Student: The target is a winged helix-turn-helix transcriptional regulator from Eubacteriales: MEEVMDQISGKWKMRILFMVGAHGTLRYGELRKLLDGVTHKMLSNQLKELAADGLVERIDYNEVPPRVEYRLTPNGEALMPIFDDIQRYIRDHACNDCCGGGAKHACCE

The starting design is a 70-residue minibinder: MSKAEKERRAERMAREAEERIKRRLERWLEERSEGASEGERERLRRIVRRLMKSMYPYLVELFMEVFERQ

The predicted pose of the binder on its target:
């Protein structure tokens, strides 16, 4: 289904935005290493779409051998508080939610 | 925790987190739309709509990764 493929690509877009924002600027190979399981085709396509959306800036230094880097635009930077909230939610709820105080046991409710 | 239990917990946490994160996206849209042209506002709306569509599956996958590390 086209909607399923849109959701898969959207998940990679959010992972890319977070990694680029957290690191400031990244080369393609660095980003690929950070994104376990991403294929070259998927990563390349998602970066093109994020640039077209105006969330990521592709910086081509016009060198030989080629040097290309990625960073967030101002609109992309403004999304970072959302990712900060997700990380905070994970810290606050992943282990403590069920047990009320940090026992090793995985929480069940 | 079994795989099925991890999935149930990840889905529950994703549902609980999703509404909060969607409100943050709505705030982002409002803030980035201040003083923007109508064309820019429509572009921003399309971005938010796309991100909201993928928010739940993104969160489920993220929480599954957390639980698998434990």
């Amino acid at each position: 289904m086209e909607e399923v493929m849109d959701q898969i690509s959207g998940k990679w877009k959010m992972r890319i935005l977070f990694m680029v924002g957290a690191h400031g600027t990244l080369r393609y190979g660095e980003l690929r290493k950070l994104l376990d399981g991403v294929t070259h085709k998927m990563l390349s396509n998602q970066l093109k779409e994020l640039a077209a959306d105006g969330l990521v800036e592709r910086i081509d230094y016009n060198e030989v051998p080629p040097r290309v880097e990625y960073r967030l635009t101002p609109n992309g930077e403004a999304l970072m508080p959302i990712f900060d909230d997700i990380q905070r939610y994970i810290r606050d709820h992943a282990c403590n939610d069920c047990c009320g105080g940090g026992a090793k046991h995985a929480c069940c409710e | 925790m079994s795989k099925a239990e991890k999935e149930r917990r990840a889905e529950r946490m994703a549902r609980e987190a999703e509404e909060r994160i969607k409100r943050r996206l709505e705030r982002w849209l409002e803030e980035r739309s201040e003083g923007a042209s109508e064309g820019e506002r429509e572009r921003l709306r399309r971005i938010v709509r796309r991100l909201m569509k993928s928010m739940y599956p993104y969160l489920v996958e993220l929480f599954m990764e957390v639980f698998e590390r434990q």

How does it sit on the target?

Tutor: All the structures and binding outcomes here are computed, not measured. The binder uses two helices. On the first, Ile21, Leu25 and Trp28 cover the target's hydrophobic Ile86, Ile82 and Leu79, while Arg20 and Arg24 pair with target Asp85. On the second, Leu51, Met55 and Phe63 meet the target's Leu79, Met14 and Ile90, and Arg50, Glu61 and Glu65 form salt bridges to its Asp53, Lys11 and Arg15. Each mutant is compared with the reference, meaning the best design so far.

Student: What does Leu25→Ile + Leu51→Ala do to the binder?

Tutor: This mutant is expected to be a much weaker binder. The leucines rest against target Ile82 and Leu79, and without them the binder cannot be placed reliably. Lost hydrophobic packing is a plausible cause, though either swap could be responsible.

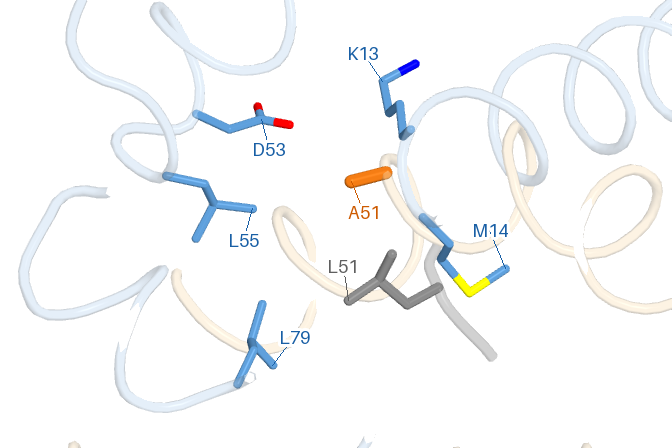
Leu51→Ala is overlaid on the earlier pose, with the old side chain gray, the new one orange, and target residues including Met14, Leu55 and Leu79 blue. Here and below, any dashes link polar atoms that lie close in one sampled model; the text follows the consensus of the predictions, so the two can differ.

Student: And Ile47→His, on the second helix?

Tutor: A much weaker binder is expected here too. Ile47 lies against target Asp53, whereas the histidine mutant has no dependable pose. A polar ring may fit this spot poorly, but there are no new contacts to check that against.

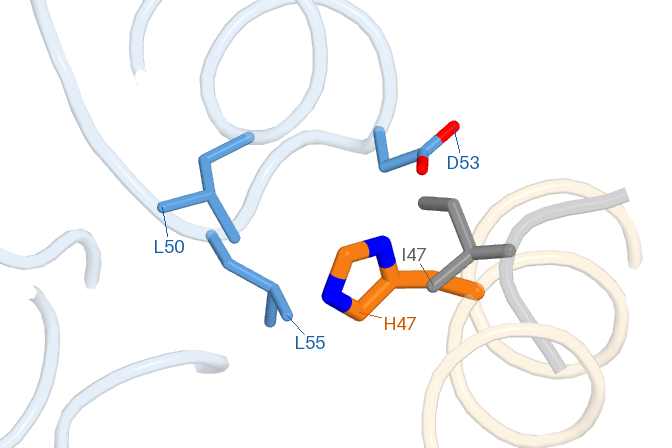
Ile47→His is shown with target Leu50, Asp53 and Leu55.

Student: What about Met55→Tyr?

Tutor: It is expected to be a far weaker binder. Met55, midway along the second helix, touches target Met14, but tyrosine finds no lasting partner. Its bulk or its hydroxyl may be hard to accommodate, and new contacts from binder Arg9 and Arg20 apparently do not compensate.

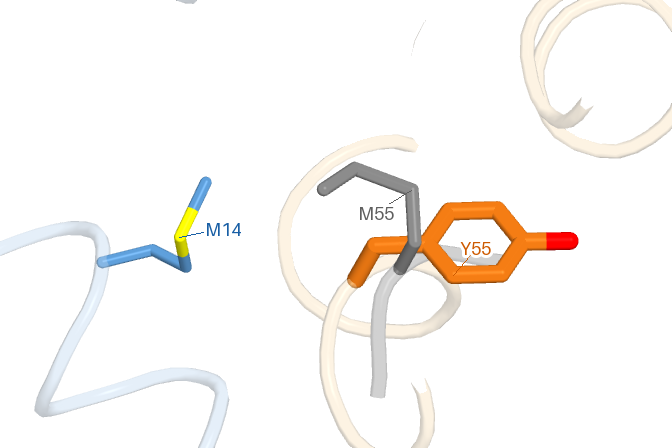
Met55→Tyr appears beside target Met14.

Student: How does Arg43→Lys fare?

Tutor: It is expected to be about as strong a binder as the reference. Arginine hydrogen-bonds to the backbone of target Asp53; lysine bonds to that of target Ala52 and leans on Asp53. Either long, positive side chain seems to serve, and Arg43 stays.

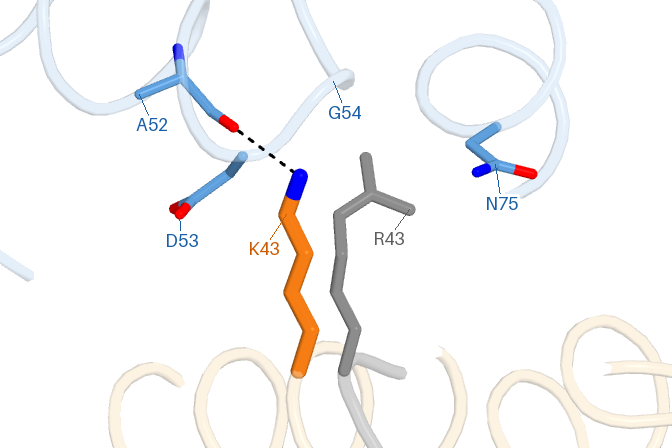
Arg43→Lys is drawn with target Ala52, Asp53, Gly54 and Asn75.

Student: And Arg20→Gln, on the first helix?

Tutor: The expectation is a comparable binder, so the swap is not kept. A salt bridge to target Asp85 gives way to packing against target Tyr89, while binder Arg9 gains a bridge to target Asp97. These changes may offset each other.

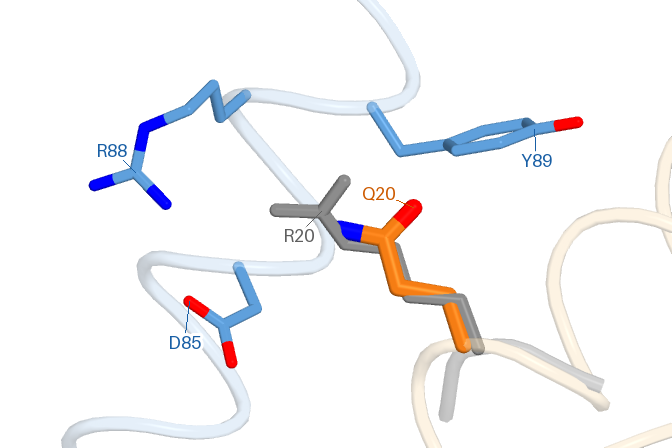
Arg20→Gln is shown near target Asp85, Arg88 and Tyr89.

Student: What about Arg20→Gln + Phe67→Arg?

Tutor: That pair is expected to give a weaker binder. Gln20 only grazes target Tyr89, and Arg67 fails to hold the contact that phenylalanine makes with target Ala94. Since the glutamine alone changes little, placing a charge at this nonpolar contact is the likelier cause.

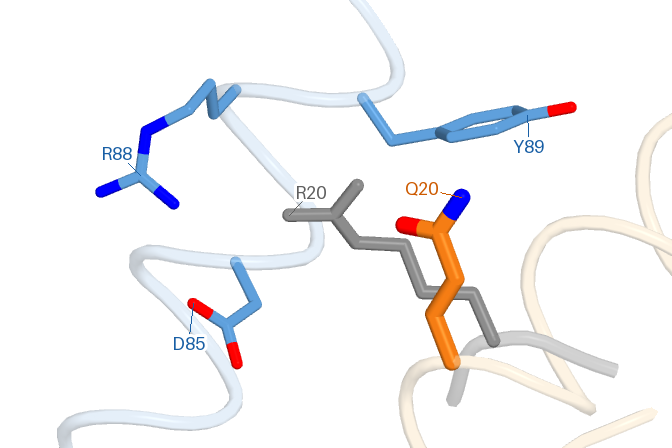
The Arg20→Gln swap of this pair appears with target Asp85, Arg88 and Tyr89.

Student: What happens with Arg24→Trp + Ser54→Lys?

Tutor: A much weaker binder is expected. Arg24 lies on target Ile82 and pairs with Asp85, while Ser54 sits against target Gln7 and Gly10. The mutant's placement is too uncertain to read contacts from. Both the missing salt bridge and crowding at position 54 could contribute.

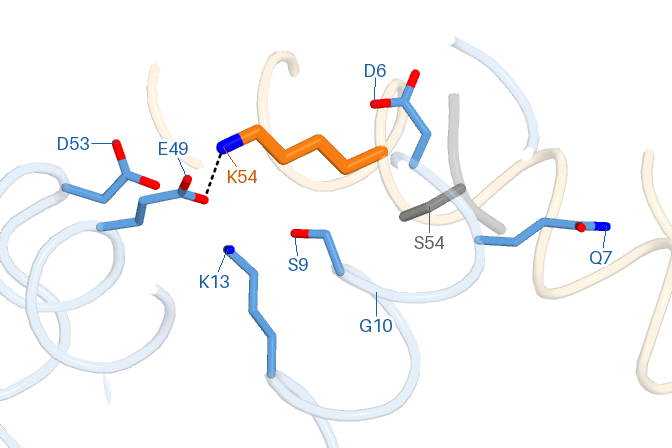
Ser54→Lys is drawn among target residues including Gln7, Gly10 and Lys13.

Student: And Ser54→Tyr by itself?

Tutor: It is expected to be a weaker binder. Tyrosine keeps the contact with target Gly10 but loses Gln7, although binder Lys53 gains a salt bridge to target Asp6. Glycine lets helices approach closely, which may favor a small residue opposite it.

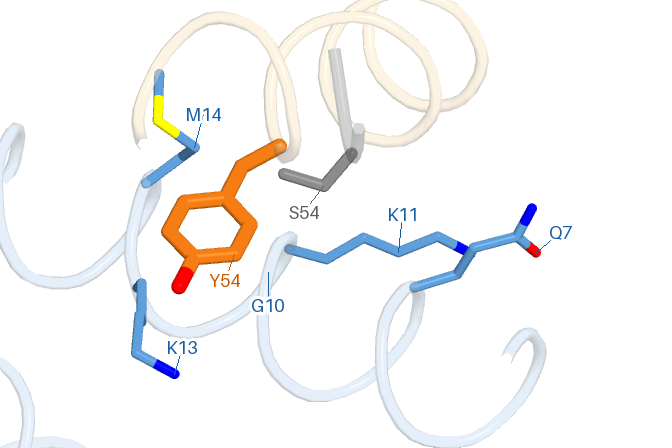
Ser54→Tyr is shown with target Gln7, Gly10, Lys11, Lys13 and Met14.

Student: How about Glu16→Leu + Trp28→Met?

Tutor: This one is expected to be a far weaker binder. Leucine cannot make Glu16's hydrogen bond to target Tyr89. Trp28 spans target Asn75, Ala78 and Leu79 and bonds to the Asn75 backbone, whereas methionine reaches only Ala78 and Ile82. Losing the broad ring looks costly, but neither swap is isolated.

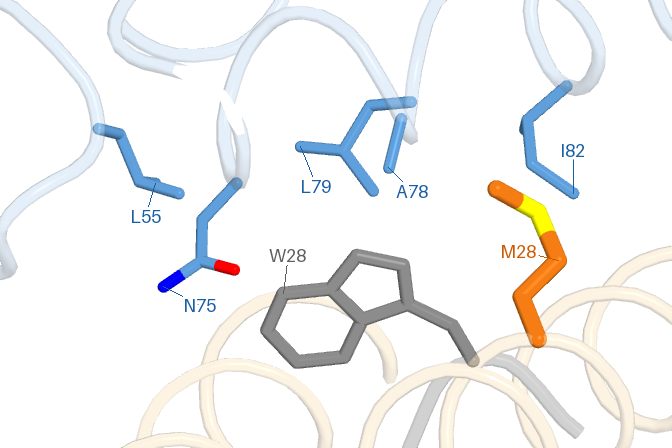
Trp28→Met appears with target residues including Asn75, Ala78, Leu79 and Ile82.

Student: What does Met55→Phe do?

Tutor: It is expected to be a stronger binder, and it becomes the reference. Phenylalanine keeps methionine's contact with target Met14 and extends to Ile82, Phe83 and Ile86, apparently filling a hydrophobic pocket. This suggests that tyrosine's difficulty is its hydroxyl, which is costly to bury without a partner, rather than its ring.

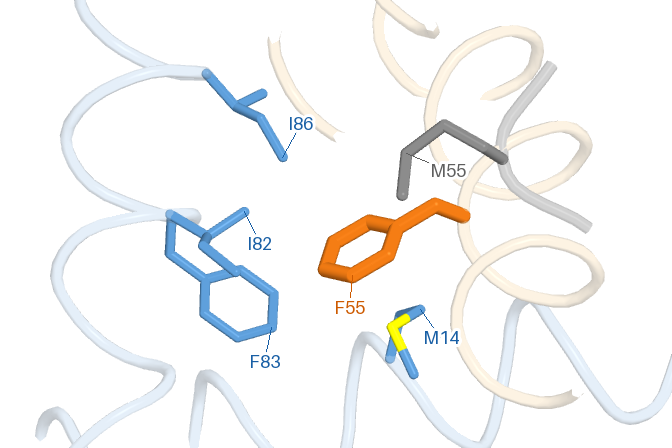
Met55→Phe is drawn with target Met14, Ile82, Phe83 and Ile86.

Student: And Glu61→Ser on that reference?

Tutor: A stronger binder is again expected, and the swap is carried forward. In the Phe55 design, Glu61 rests on target Lys11 and forms a salt bridge with Arg15. Serine keeps the former contact and hydrogen-bonds to Arg15, while binder Arg9 pairs with target Asp97. A short side chain may cost less to hold still, but the contacts do not clearly explain the gain.

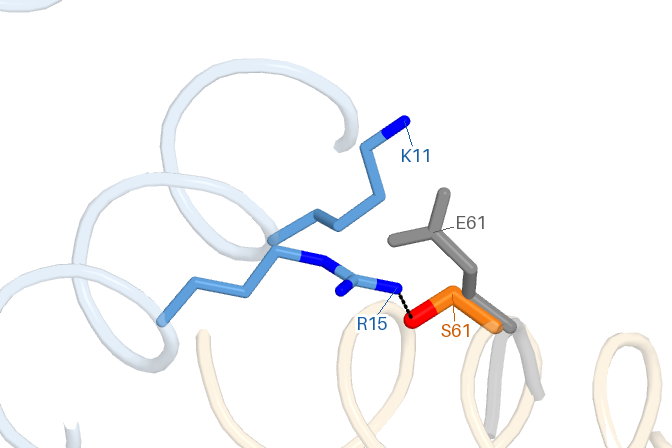
Glu61→Ser is shown beside target Lys11 and Arg15.

Student: What about Glu16→Gly + Leu59→Ile?

Tutor: Together they are expected to make a stronger binder, so both enter the reference. Glycine gives up the hydrogen bond to target Tyr89, and isoleucine meets target Ile86 as leucine does. Binder Phe63 gains target His93 and Ala94, and binder Arg9 trades target Asp97 for Asn96, though binder Met13 and Ile21 lose some packing. The helices may settle differently; neither swap can take the credit alone.

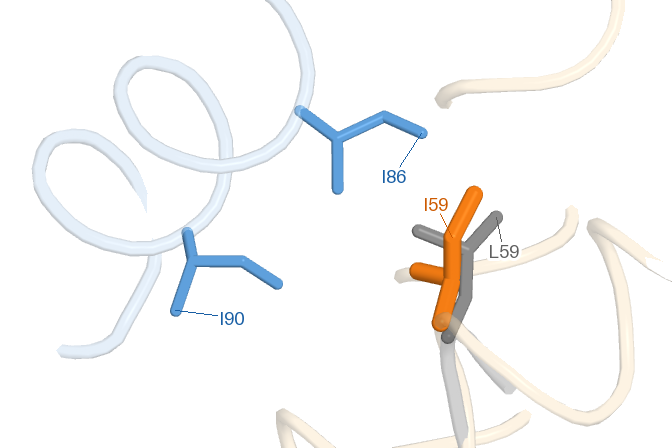
Leu59→Ile appears with target Ile86 and Ile90.

Student: How does Ile47→Tyr + Phe63→Met compare?

Tutor: It is expected to be a much weaker binder. Tyrosine adds target Leu55 to the Asp53 contact, but methionine keeps only target Ile90 and Ala94, losing Tyr89 and His93. The missing aromatic packing may matter, as may a ring at position 47.

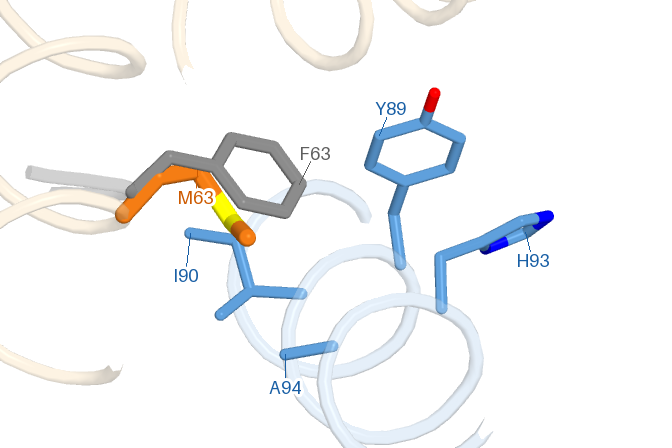
Phe63→Met is drawn with target Tyr89, Ile90, His93 and Ala94.

Student: And Tyr58→Leu?

Tutor: A weaker binder is expected. In the reference, Tyr58 stretches from the second helix across target Met14, Arg15, Phe83 and Ile86. Leucine retains Met14 and Phe83 but seems too short to cover the rest.

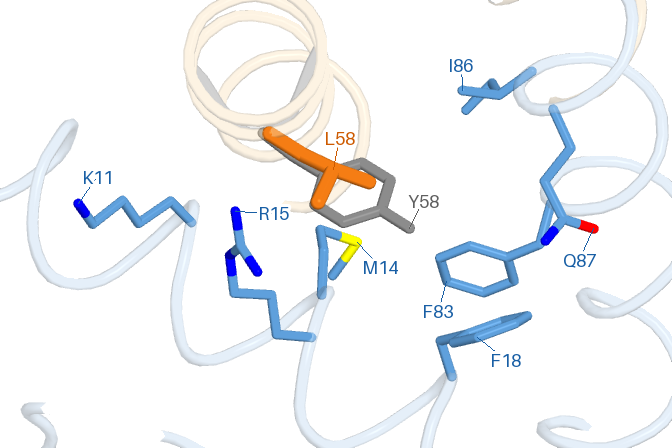
Tyr58→Leu is shown among target residues including Met14, Arg15, Phe83 and Ile86.

Student: What happens with Ile59→Val?

Tutor: It is expected to be a similarly strong binder, and the reference stands. Valine still reaches target Ile86, so isoleucine's extra carbon appears to add little.

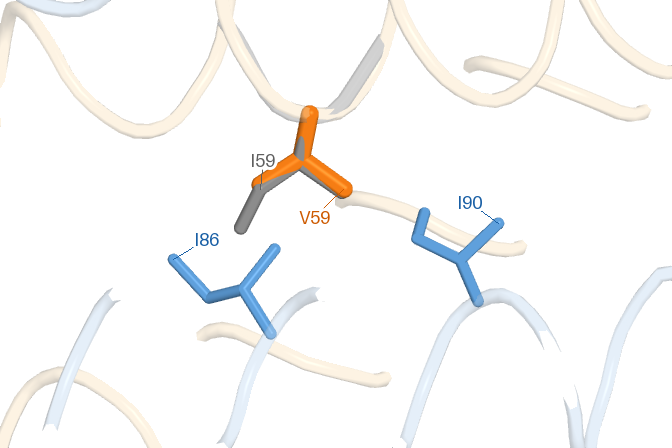
Ile59→Val appears beside target Ile86 and Ile90.

Student: And Ile59→Glu?

Tutor: Neither a stronger nor a weaker binder is expected, so Ile59 stays. Glutamate also touches target Ile86, though binder Phe63 loses target His93. Tolerating a charge suggests that this position is partly exposed to water.

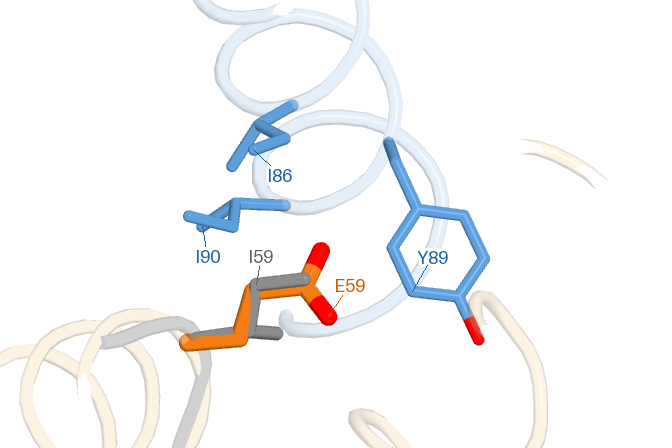
Ile59→Glu is drawn with target Ile86, Tyr89 and Ile90.

Student: What about Ile47→Val?

Tutor: This mutant is expected to be a roughly equal binder and is not adopted. Valine preserves the contact with target Asp53. Set beside the histidine and tyrosine mutants, it suggests that compact, branched side chains suit the site.

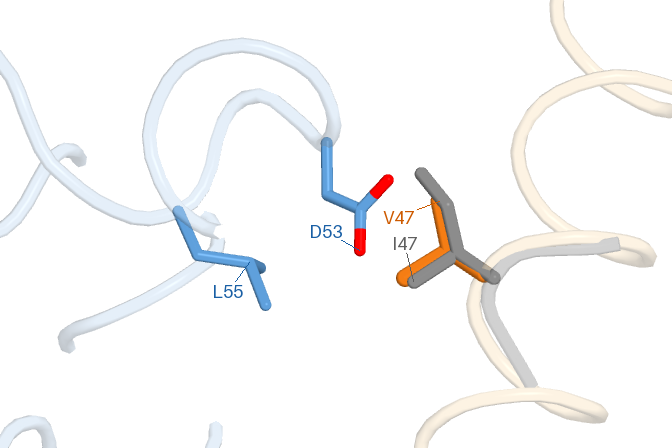
Ile47→Val is shown with target Asp53 and Leu55.

Student: How does Leu25→Ala + Val66→Ser fare?

Tutor: It is expected to be a weaker binder. Leu25 rests on target Ile82 and Val66 on target Ala94, and their smaller replacements hardly reach those partners. Binder Arg9 also loses its hydrogen bond to target Asn96. Thinner packing at either site could explain the result.

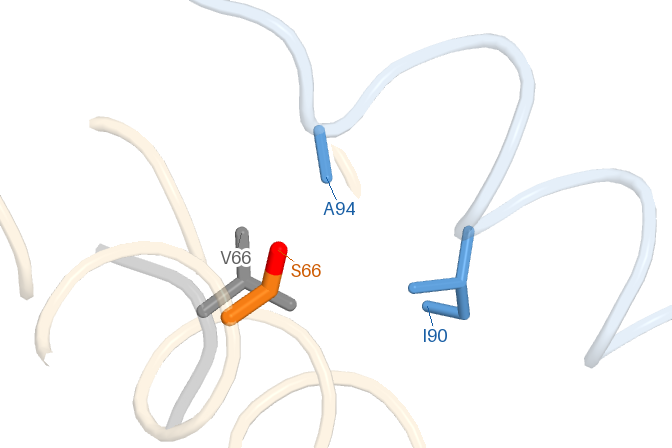
Val66→Ser appears near target Ile90 and Ala94.

Student: And Leu25→Ala alone?

Tutor: That too is expected to give a weaker binder. Alanine merely brushes target Ile82, and binder Ile21's new contact there seems insufficient to replace the leucine. This swap is therefore a setback in itself, which leaves the effect of Val66→Ser unsettled.

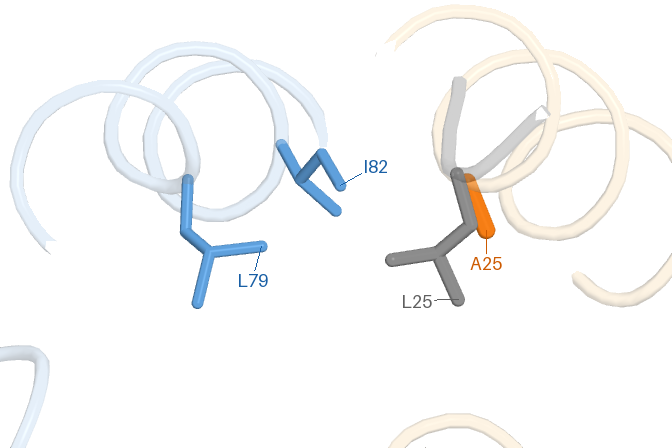
Leu25→Ala is drawn with target Leu79 and Ile82.

Student: Which design comes out best overall?

Tutor: The one carrying Glu16→Gly + Met55→Phe + Leu59→Ile + Glu61→Ser. Its interface is confidently modelled, and it is expected to be a much stronger binder than the starting design.

Its sequence is: MSKAEKERRAERMARGAEERIKRRLERWLEERSEGASEGERERLRRIVRRLMKSFYPYIVSLFMEVFERQ

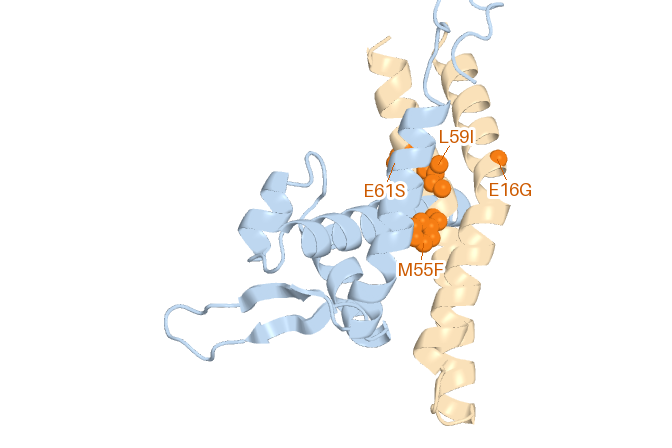
The whole final complex shows the target in pale blue and the binder in pale orange, with side chains that differ from the start as orange spheres.

Student: So what does this target want from a binder?

Tutor: The predictions favor broad hydrophobic cover of the target's Met14, Leu79, Ile82, Phe83, Ile86 and Ile90. Single swaps give the clearest support to three binder residues: phenylalanine at 55 to fill the pocket, tyrosine at 58 to span the surface beside it, and leucine at 25 to reach target Ile82. Binder Trp28, Phe63 and Phe67 also look worth keeping, although that evidence comes from paired swaps.

Around this core, they favor small residues at binder positions 54 and 61, the latter able to hydrogen-bond to target Arg15, and isoleucine or valine at 47. Binder Arg24, Arg50 and Glu65 retain salt bridges to target Asp85, Asp53 and Arg15, while binder positions 20, 43 and 59 tolerate some change. They argue against tyrosine at 55, histidine at 47, bulk at 54, trimming the side chains at 25 or 58, and probably arginine at 67.